The target is large ribosomal subunit protein eL18 from Methanosphaerula palustris.

Target sequence: MTGRVKKTNPRLTSLITTLKDASRTGEVKIWRDIANRLEASTSAHAEVNISKINRYAAEGETILVPGKVLGSGMLNQSVRVAALNFSESAVSKIAKAQGTCMTIEELLANNPKGSRVRILR

Starting antibody Fv, with heavy chain (HC) and light chain (LC) each numbered sequentially: VH: QVQLVQSGAEVKKPGASVKVSCKASGYTFTNLFMHWVRQAPGQGLEWMGYIIPFKGTTKYAQNFQDRVTMTRDTSISTAYMELSRLRSDDTAVYYCARTEVGPGKIAGFGYWGQGTTVTVSS VL: DIVMSQSPSSLSASVGDRVTITCKSSQSLLFKNFGRNYLAWYQQKPGKSPKLLIYWADKRESGVPDRFSGSGSGTDFTLTISSLQPEDFATYYCQQGFFETTFGQGTKLEIK

Predicted structure:
Amino acid sequence: MTGRVKKTNPRLTSLITTLKDASRTGEVKIWRDIANRLEASTSAHAEVNISKINRYAAEGETILVPGKVLGSGMLNQSVRVAALNFSESAVSKIAKAQGTCMTIEELLANNPKGSRVRILR
Amino acid sequence: QVQLVQSGAEVKKPGASVKVSCKASGYTFTNLFMHWVRQAPGQGLEWMGYIIPFKGTTKYAQNFQDRVTMTRDTSISTAYMELSRLRSDDTAVYYCARTEVGPGKIAGFGYWGQGTTVTVSS
Amino acid sequence: DIVMSQSPSSLSASVGDRVTITCKSSQSLLFKNFGRNYLAWYQQKPGKSPKLLIYWADKRESGVPDRFSGSGSGTDFTLTISSLQPEDFATYYCQQGFFETTFGQGTKLEIK
Repeated sequence: MTGRVKKTNPRLTSLITTLKDASRTGEVKIWRDIANRLEASTSAHAEVNISKINRYAAEGETILVPGKVLGSGMLNQSVRVAALNFSESAVSKIAKAQGTCMTIEELLANNPKGSRVRILR
Repeated sequence: QVQLVQSGAEVKKPGASVKVSCKASGYTFTNLFMHWVRQAPGQGLEWMGYIIPFKGTTKYAQNFQDRVTMTRDTSISTAYMELSRLRSDDTAVYYCARTEVGPGKIAGFGYWGQGTTVTVSS
Repeated sequence: DIVMSQSPSSLSASVGDRVTITCKSSQSLLFKNFGRNYLAWYQQKPGKSPKLLIYWADKRESGVPDRFSGSGSGTDFTLTISSLQPEDFATYYCQQGFFETTFGQGTKLEIK
């Protein structure tokens, strides 16, 4: 549990708990990994630009950023991206490319198995 | 088309247990959360908890934590809710419900079972 | 432990009336950078299961007549029926969340 920080944000606390619960029977390790990353201090959360998403996006996969998506760079393909947070510029660019922005909560509800998810940080 | 079909009405005495079933069809049962909600006569909706059928992970509302057990049988796409140590105020209609989901969409409970009436009386 | 409060608890209205039902949450339901509020509205007729009407506070579920609309953000939400029809006699519930979730206590709409 080294590096964990008490969270005062009720949304984040609830999300972390739900991710741990979803992984608790030992079989969906992506949610435990994401929960552990989100428990770290905010400065340790991922910050991923649009350009990195554009470089690593693959057909049929959902990009999961355990942190914030930032708006630098170009996006020239339709992507599905889940994150804690998006800059306004990132939301606009993803929408213009006919992609989808999701919360991590929405991804978990739609895909509790965690299949076809790529983590970027 | 998604369907949730529940077991029939039950009459129980105080102190007994009841187990309600919910058979799912029209989607892959193991892919999504299943919720249970009850409604006492003349009262509002009360969330009881959920199960994630894939591995059977559950979360219960605090008021039910020590009396409810939610299980599933993935071979017949069926979820179960068992409530023990029944009291007269457990008389209610019990529903299973599933979230309406799609690409980039999570709505409320878009699919509901028909309800199972459980009457607890001496 | 988010508390959801609906008002009024009941009301009577005539066919053709504009009806407004409110729902207040004890905490903000807004995911700020998405502009989403995780609030849903349901209609329930006597002896029937609830039916989803509105999700994300203002998005109408498929097959729901356009006289039903949702609005509001943060802690204050409104369901509006713009021209009440005889089949709209029902009880209406708001709901927050999608994992752990809470319903409002309901608003019973009676048609005169």

All structures and binding outcomes here are computational predictions, and none has been measured.

Problem: The starting design is the first template, meaning the best design so far. Make a call on Y to H at LC position 38: keep, cut, or indifferent?

Solution: Indifferent; predicted binding is about flat, so the template stays. LC Y38 hydrogen-bonds to target T103 and E106, whereas the shorter histidine holds no steady contact. Gains elsewhere, including a hydrogen bond from HC T57 to target T25, may offset the loss.

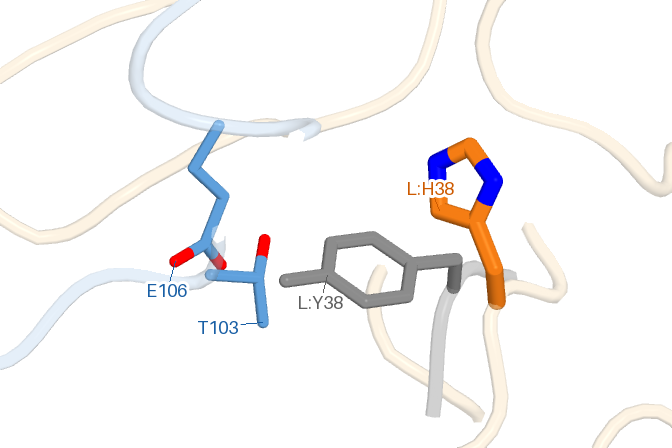
Y to H at LC position 38, with the old side chain gray, the new one orange, and target T103 and E106 blue. Only one of the repeated predictions is pictured each time, with dashes for its possible hydrogen bonds; some don't hold up in repeat predictions, and the text doesn't count them.

Problem: How would T to L at HC position 57 change engagement with the target?

Solution: It leaves modelled engagement essentially unchanged and is not adopted. Threonine touches target D21, and leucine extends that contact to A22 and T25. However, HC V101 and K105 lose their hold on target N110, so the interface seems to trade some contacts for others.

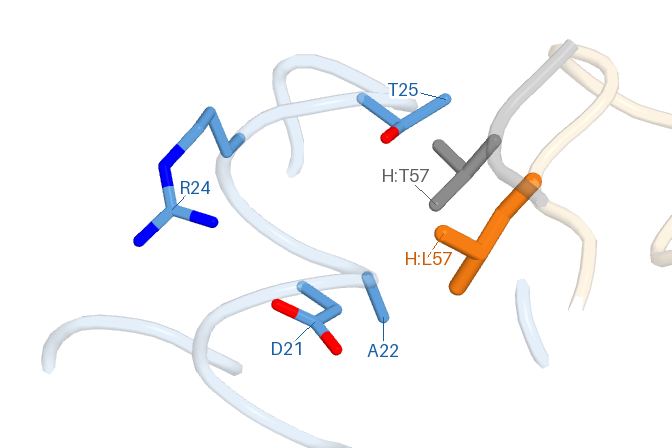
T to L at HC position 57, with target D21, A22, R24 and T25.

Problem: How do F to V at HC position 54 and F to V at LC position 99 together change affinity?

Solution: They are predicted to lower it sharply, and both are dropped. In the template, HC F54 lies against target V28 and K113, while LC F99 covers target T18, E105, L108 and A109. The variant cannot be placed reliably. Valine may be too small to replace these rings, though this trial cannot divide the blame.

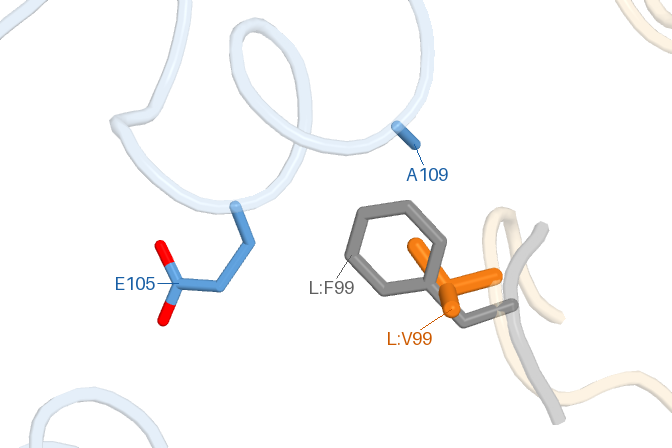
F to V at LC position 99, with target E105 and A109 and the old binder laid onto the new pose.

Problem: Does the variant with T to K at HC position 30 and R to I at LC position 36 show enhanced affinity over the template?

Solution: No, predicted affinity is greatly diminished, and the template stands. HC T30 originally hydrogen-bonds to target K113, and LC R36 forms a salt bridge with target E106. No dependable complex emerges for the variant. Isoleucine cannot make that bridge, and lysine could repel target K113; either may contribute.

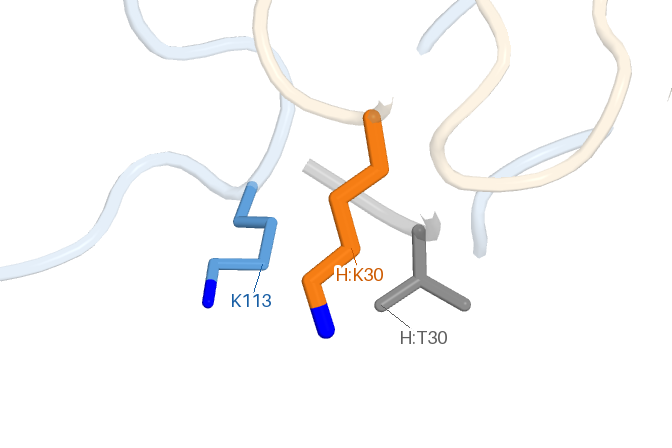
T to K at HC position 30, with target K113.

Problem: With T to Q at HC position 30 and I to N at HC position 106, is the binder stronger or weaker than the template?

Solution: Much weaker, by prediction, so neither is kept. The template's HC T30 bonds to target K113, and its HC I106 rests on target E106 and A109; the variant's binding geometry is uncertain. Polar asparagine plausibly suits the target alanine's methyl group poorly, but its effect is not isolated.

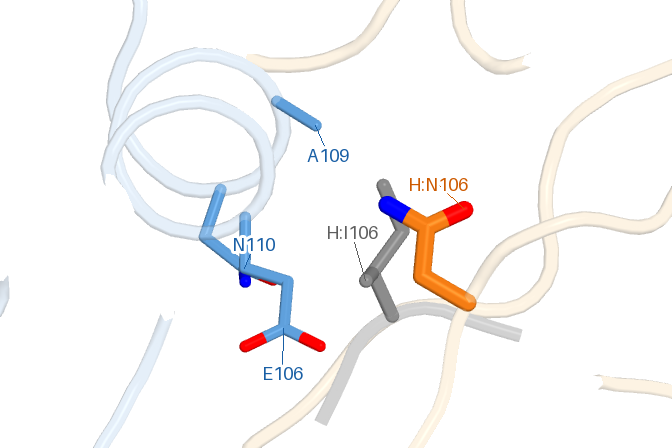
I to N at HC position 106, with target E106, A109 and N110.

Problem: How would you characterise the impact of T to E at HC position 30 on the bound state?

Solution: Its computed stability is about the same, and the template is retained. Glutamate only grazes target K113, and the hydrogen bonds to that lysine from HC T30 and N31 both disappear. They therefore look dispensable, which hints that the partner substitutions matter more in the previous two trials.

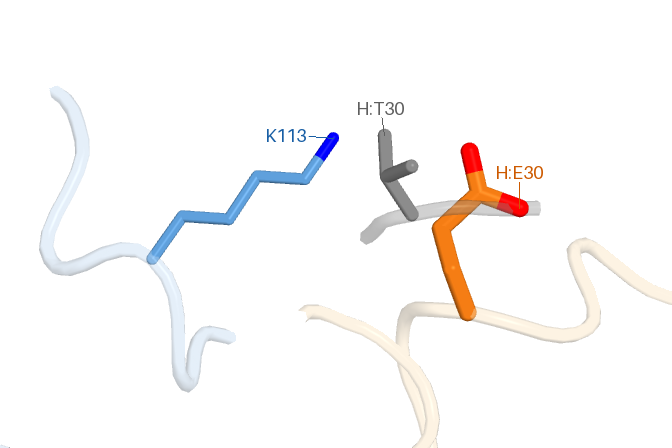
T to E at HC position 30, with target K113.

Problem: Make a call on F to Q at HC position 54: keep, cut, or indifferent?

Solution: Cut; predicted binding worsens greatly. Phenylalanine meets target V28 and K113, whereas with glutamine no trustworthy arrangement is found. This lone substitution suggests that the site needs a large nonpolar surface, consistent with the earlier trial involving valine.

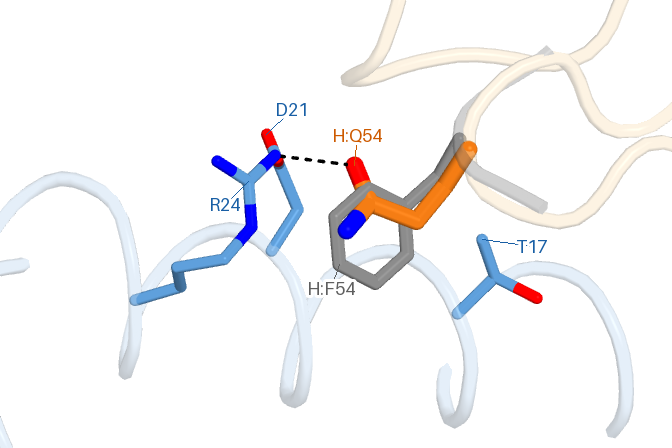
F to Q at HC position 54, with target T17, D21 and R24 and the old binder laid onto the new pose.

Problem: How would K to Y at HC position 105 plus F to G at LC position 31 change engagement?

Solution: The pair severely weakens modelled engagement and is discarded. In the template, the HC K105 backbone bonds to target N110, and LC F31 sits against target R11, T103 and E105. The variant has no reliable placement. Glycine removes a side chain and may loosen the loop, although the tyrosine could also contribute.

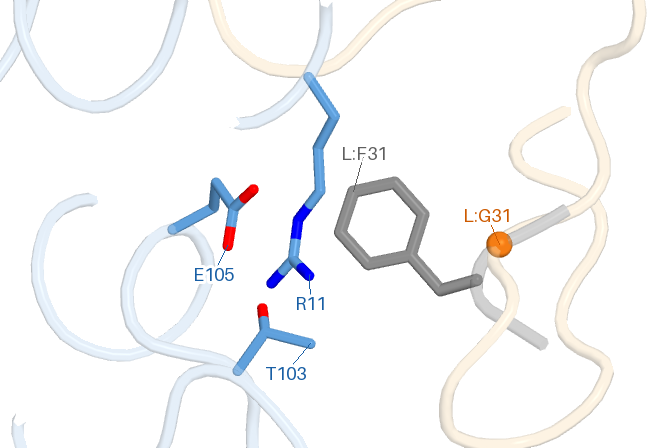
F to G at LC position 31, with target R11, T103 and E105.

Problem: How do K to F at HC position 55 and F to G at LC position 31 change affinity?

Solution: Expected affinity falls steeply, and the template stays. HC K55 originally touches target T25 and E27, and the LC F31 ring is again removed, leaving no convincing complex. Glycine is common to both poor trials and is the likelier cause, but it is not tested alone.

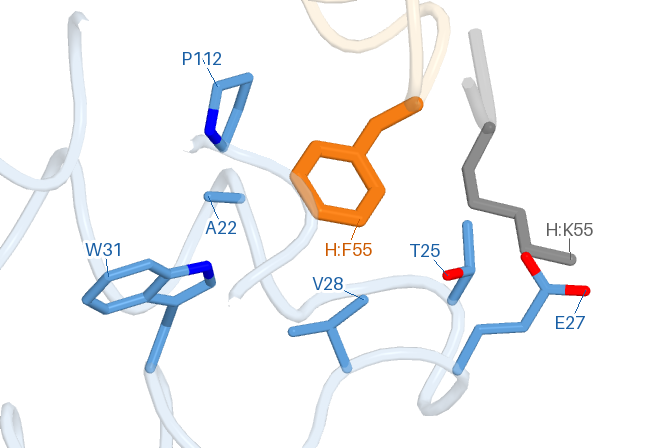
K to F at HC position 55, with target A22, T25, E27, V28, W31 and P112.

Problem: Does Q to I at LC position 27 enhance affinity over the template?

Solution: No, predicted affinity is comparable, so glutamine remains. It merely brushes target P10, and isoleucine makes no lasting contact. A few contacts shift elsewhere, but this peripheral position appears to have little to lose.

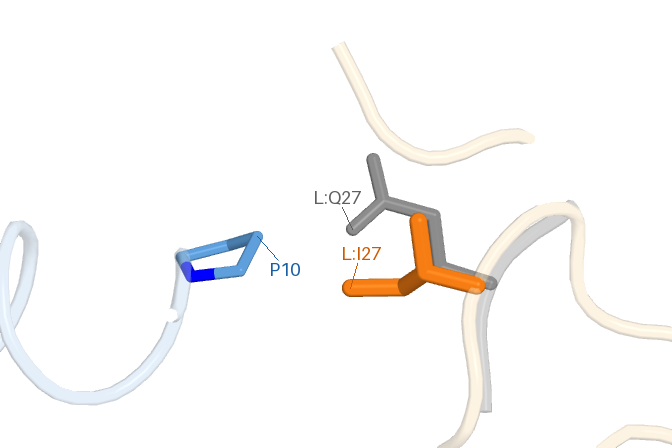
Q to I at LC position 27, with target P10.

Problem: Does F to L at LC position 34 make a stronger or weaker binder than the template?

Solution: Stronger, by prediction, and it becomes the template. Leucine retains the ring's contacts with target F86, C101 and M102 and gives up T103. A smaller, more adaptable hydrophobic side chain may fit this patch better, though the contacts alone do not explain the gain.

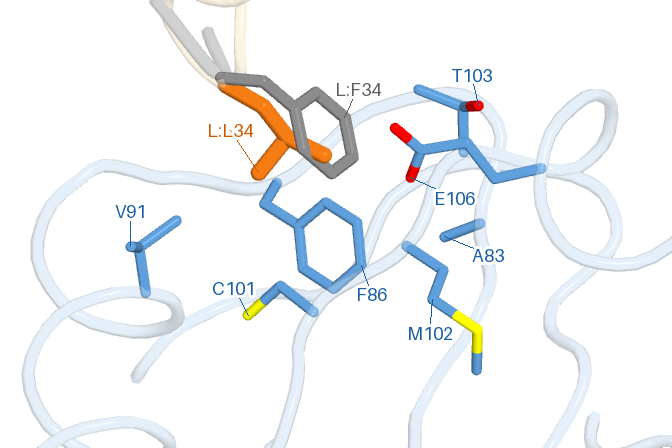
F to L at LC position 34, with target F86, V91, C101, M102 and T103.

Problem: What impact does L to Y at LC position 29 have on the bound state?

Solution: The modelled bound state is stabilised, and tyrosine joins the template. Leucine hardly reaches target R11, whereas the longer ring lies against both P10 and R11. LC F99 also gains target L15, and LC E100 hydrogen-bonds to target S14. Better coverage of this helix seems to outweigh lost HC contacts with target A22, V28 and P112.

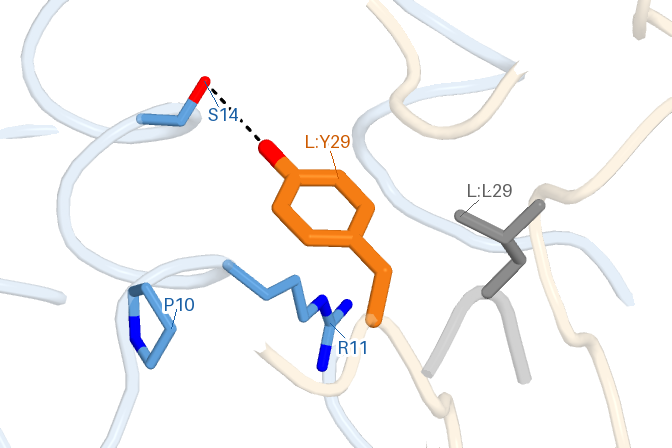
L to Y at LC position 29, with target P10, R11 and S14.

Problem: Make a call on K to Y at HC position 105 with F to E at LC position 31: keep, cut, or indifferent?

Solution: Keep; predicted binding improves slightly, and both enter the template. HC K105 has no stable contact by this stage, and tyrosine just skims target E106. LC F31 touches target R11, L84, F86 and T103, while glutamate touches R11 and N85. Its charge may complement the arginine, although no salt bridge appears and neither substitution earns sole credit. In this template, at least, LC position 31 does not require a ring.

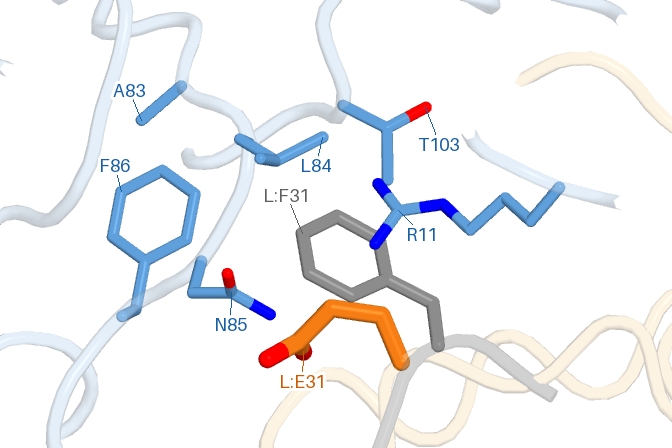
F to E at LC position 31, with target R11, L84, N85, F86 and T103.

Problem: How would K to Y at HC position 55 plus R to N at LC position 36 change engagement?

Solution: The pair weakens predicted engagement and is rejected. HC K55 touches only target G26, whereas tyrosine reaches target A22, V28, W31 and P112 and adds hydrogen bonds. Meanwhile, LC R36 exchanges its salt bridge to target E106, its contact with T103 and its bond to the C101 backbone for asparagine's hydrogen bond to E106. Losing the arginine plausibly costs more than the tyrosine supplies, though the effects are not separated.

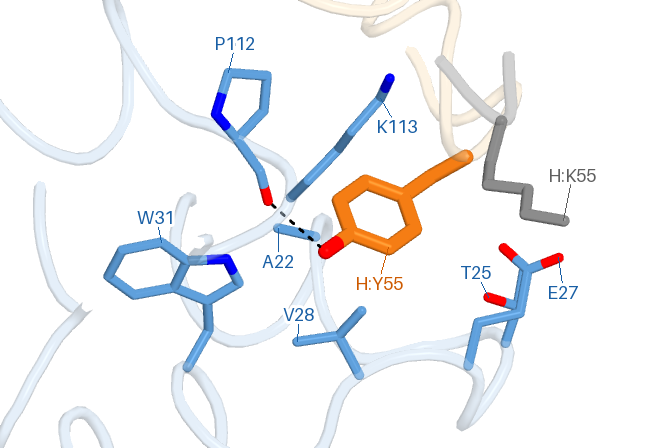
K to Y at HC position 55, with target A22, V28, W31 and P112.

Problem: How does G to Q at HC position 104 change affinity?

Solution: Expected affinity stays about level, and the template holds. Glycine lightly touches target R80, T100, C101, M102 and E106; glutamine grazes only E106. HC Y105 gains a hydrogen bond to target R80 and contacts with M102 and E106, but HC I106 loses target E106, A109 and N110. These shifts may cancel.

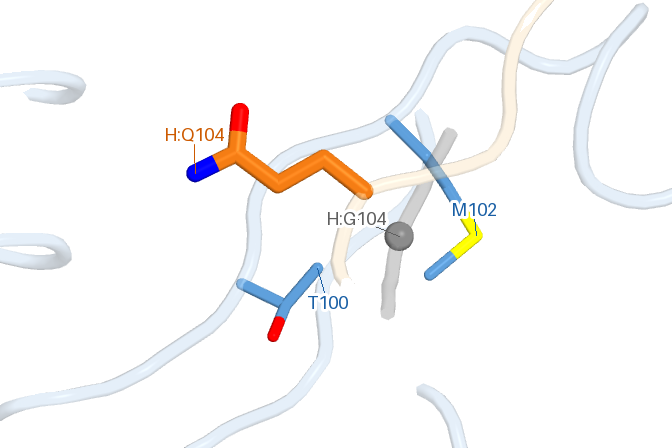
G to Q at HC position 104, with target T100 and M102.

The best design is predicted to bind far better than the start. It carries L to Y at LC position 29, F to E at LC position 31, F to L at LC position 34 and K to Y at HC position 105.

Final sequence: VH: QVQLVQSGAEVKKPGASVKVSCKASGYTFTNLFMHWVRQAPGQGLEWMGYIIPFKGTTKYAQNFQDRVTMTRDTSISTAYMELSRLRSDDTAVYYCARTEVGPGYIAGFGYWGQGTTVTVSS VL: DIVMSQSPSSLSASVGDRVTITCKSSQSYLEKNLGRNYLAWYQQKPGKSPKLLIYWADKRESGVPDRFSGSGSGTDFTLTISSLQPEDFATYYCQQGFFETTFGQGTKLEIK

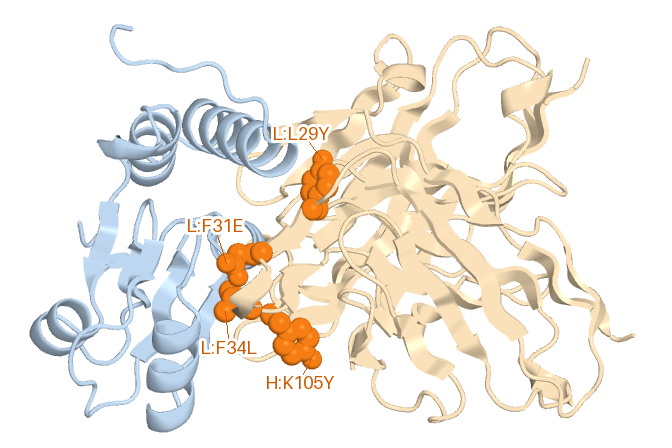
The whole final complex, with the target pale blue, the binder pale orange and side chains that differ from the start as orange spheres.

For this target, the predictions favor leucine at LC position 34 against the hydrophobic patch of target F86, V91, C101 and M102, and tyrosine at LC position 29 beside target R11. Glutamate at LC position 31 paired with tyrosine at HC position 105 adds a little. They also favor keeping the ring of HC F54 against target K113. Paired substitutions suggest, less firmly, preserving the positive charge of LC R36 at target E106 and the nonpolar bulk of LC F99 and HC I106 along the target helix spanning E105 to N110.

The predictions argue against glycine at LC position 31, uncharged replacements for LC R36, and small or polar side chains at HC positions 54 and 106 or LC position 99. Extra contacts around HC positions 55 and 57 bring no predicted gain in these trials, where other contacts are lost alongside them.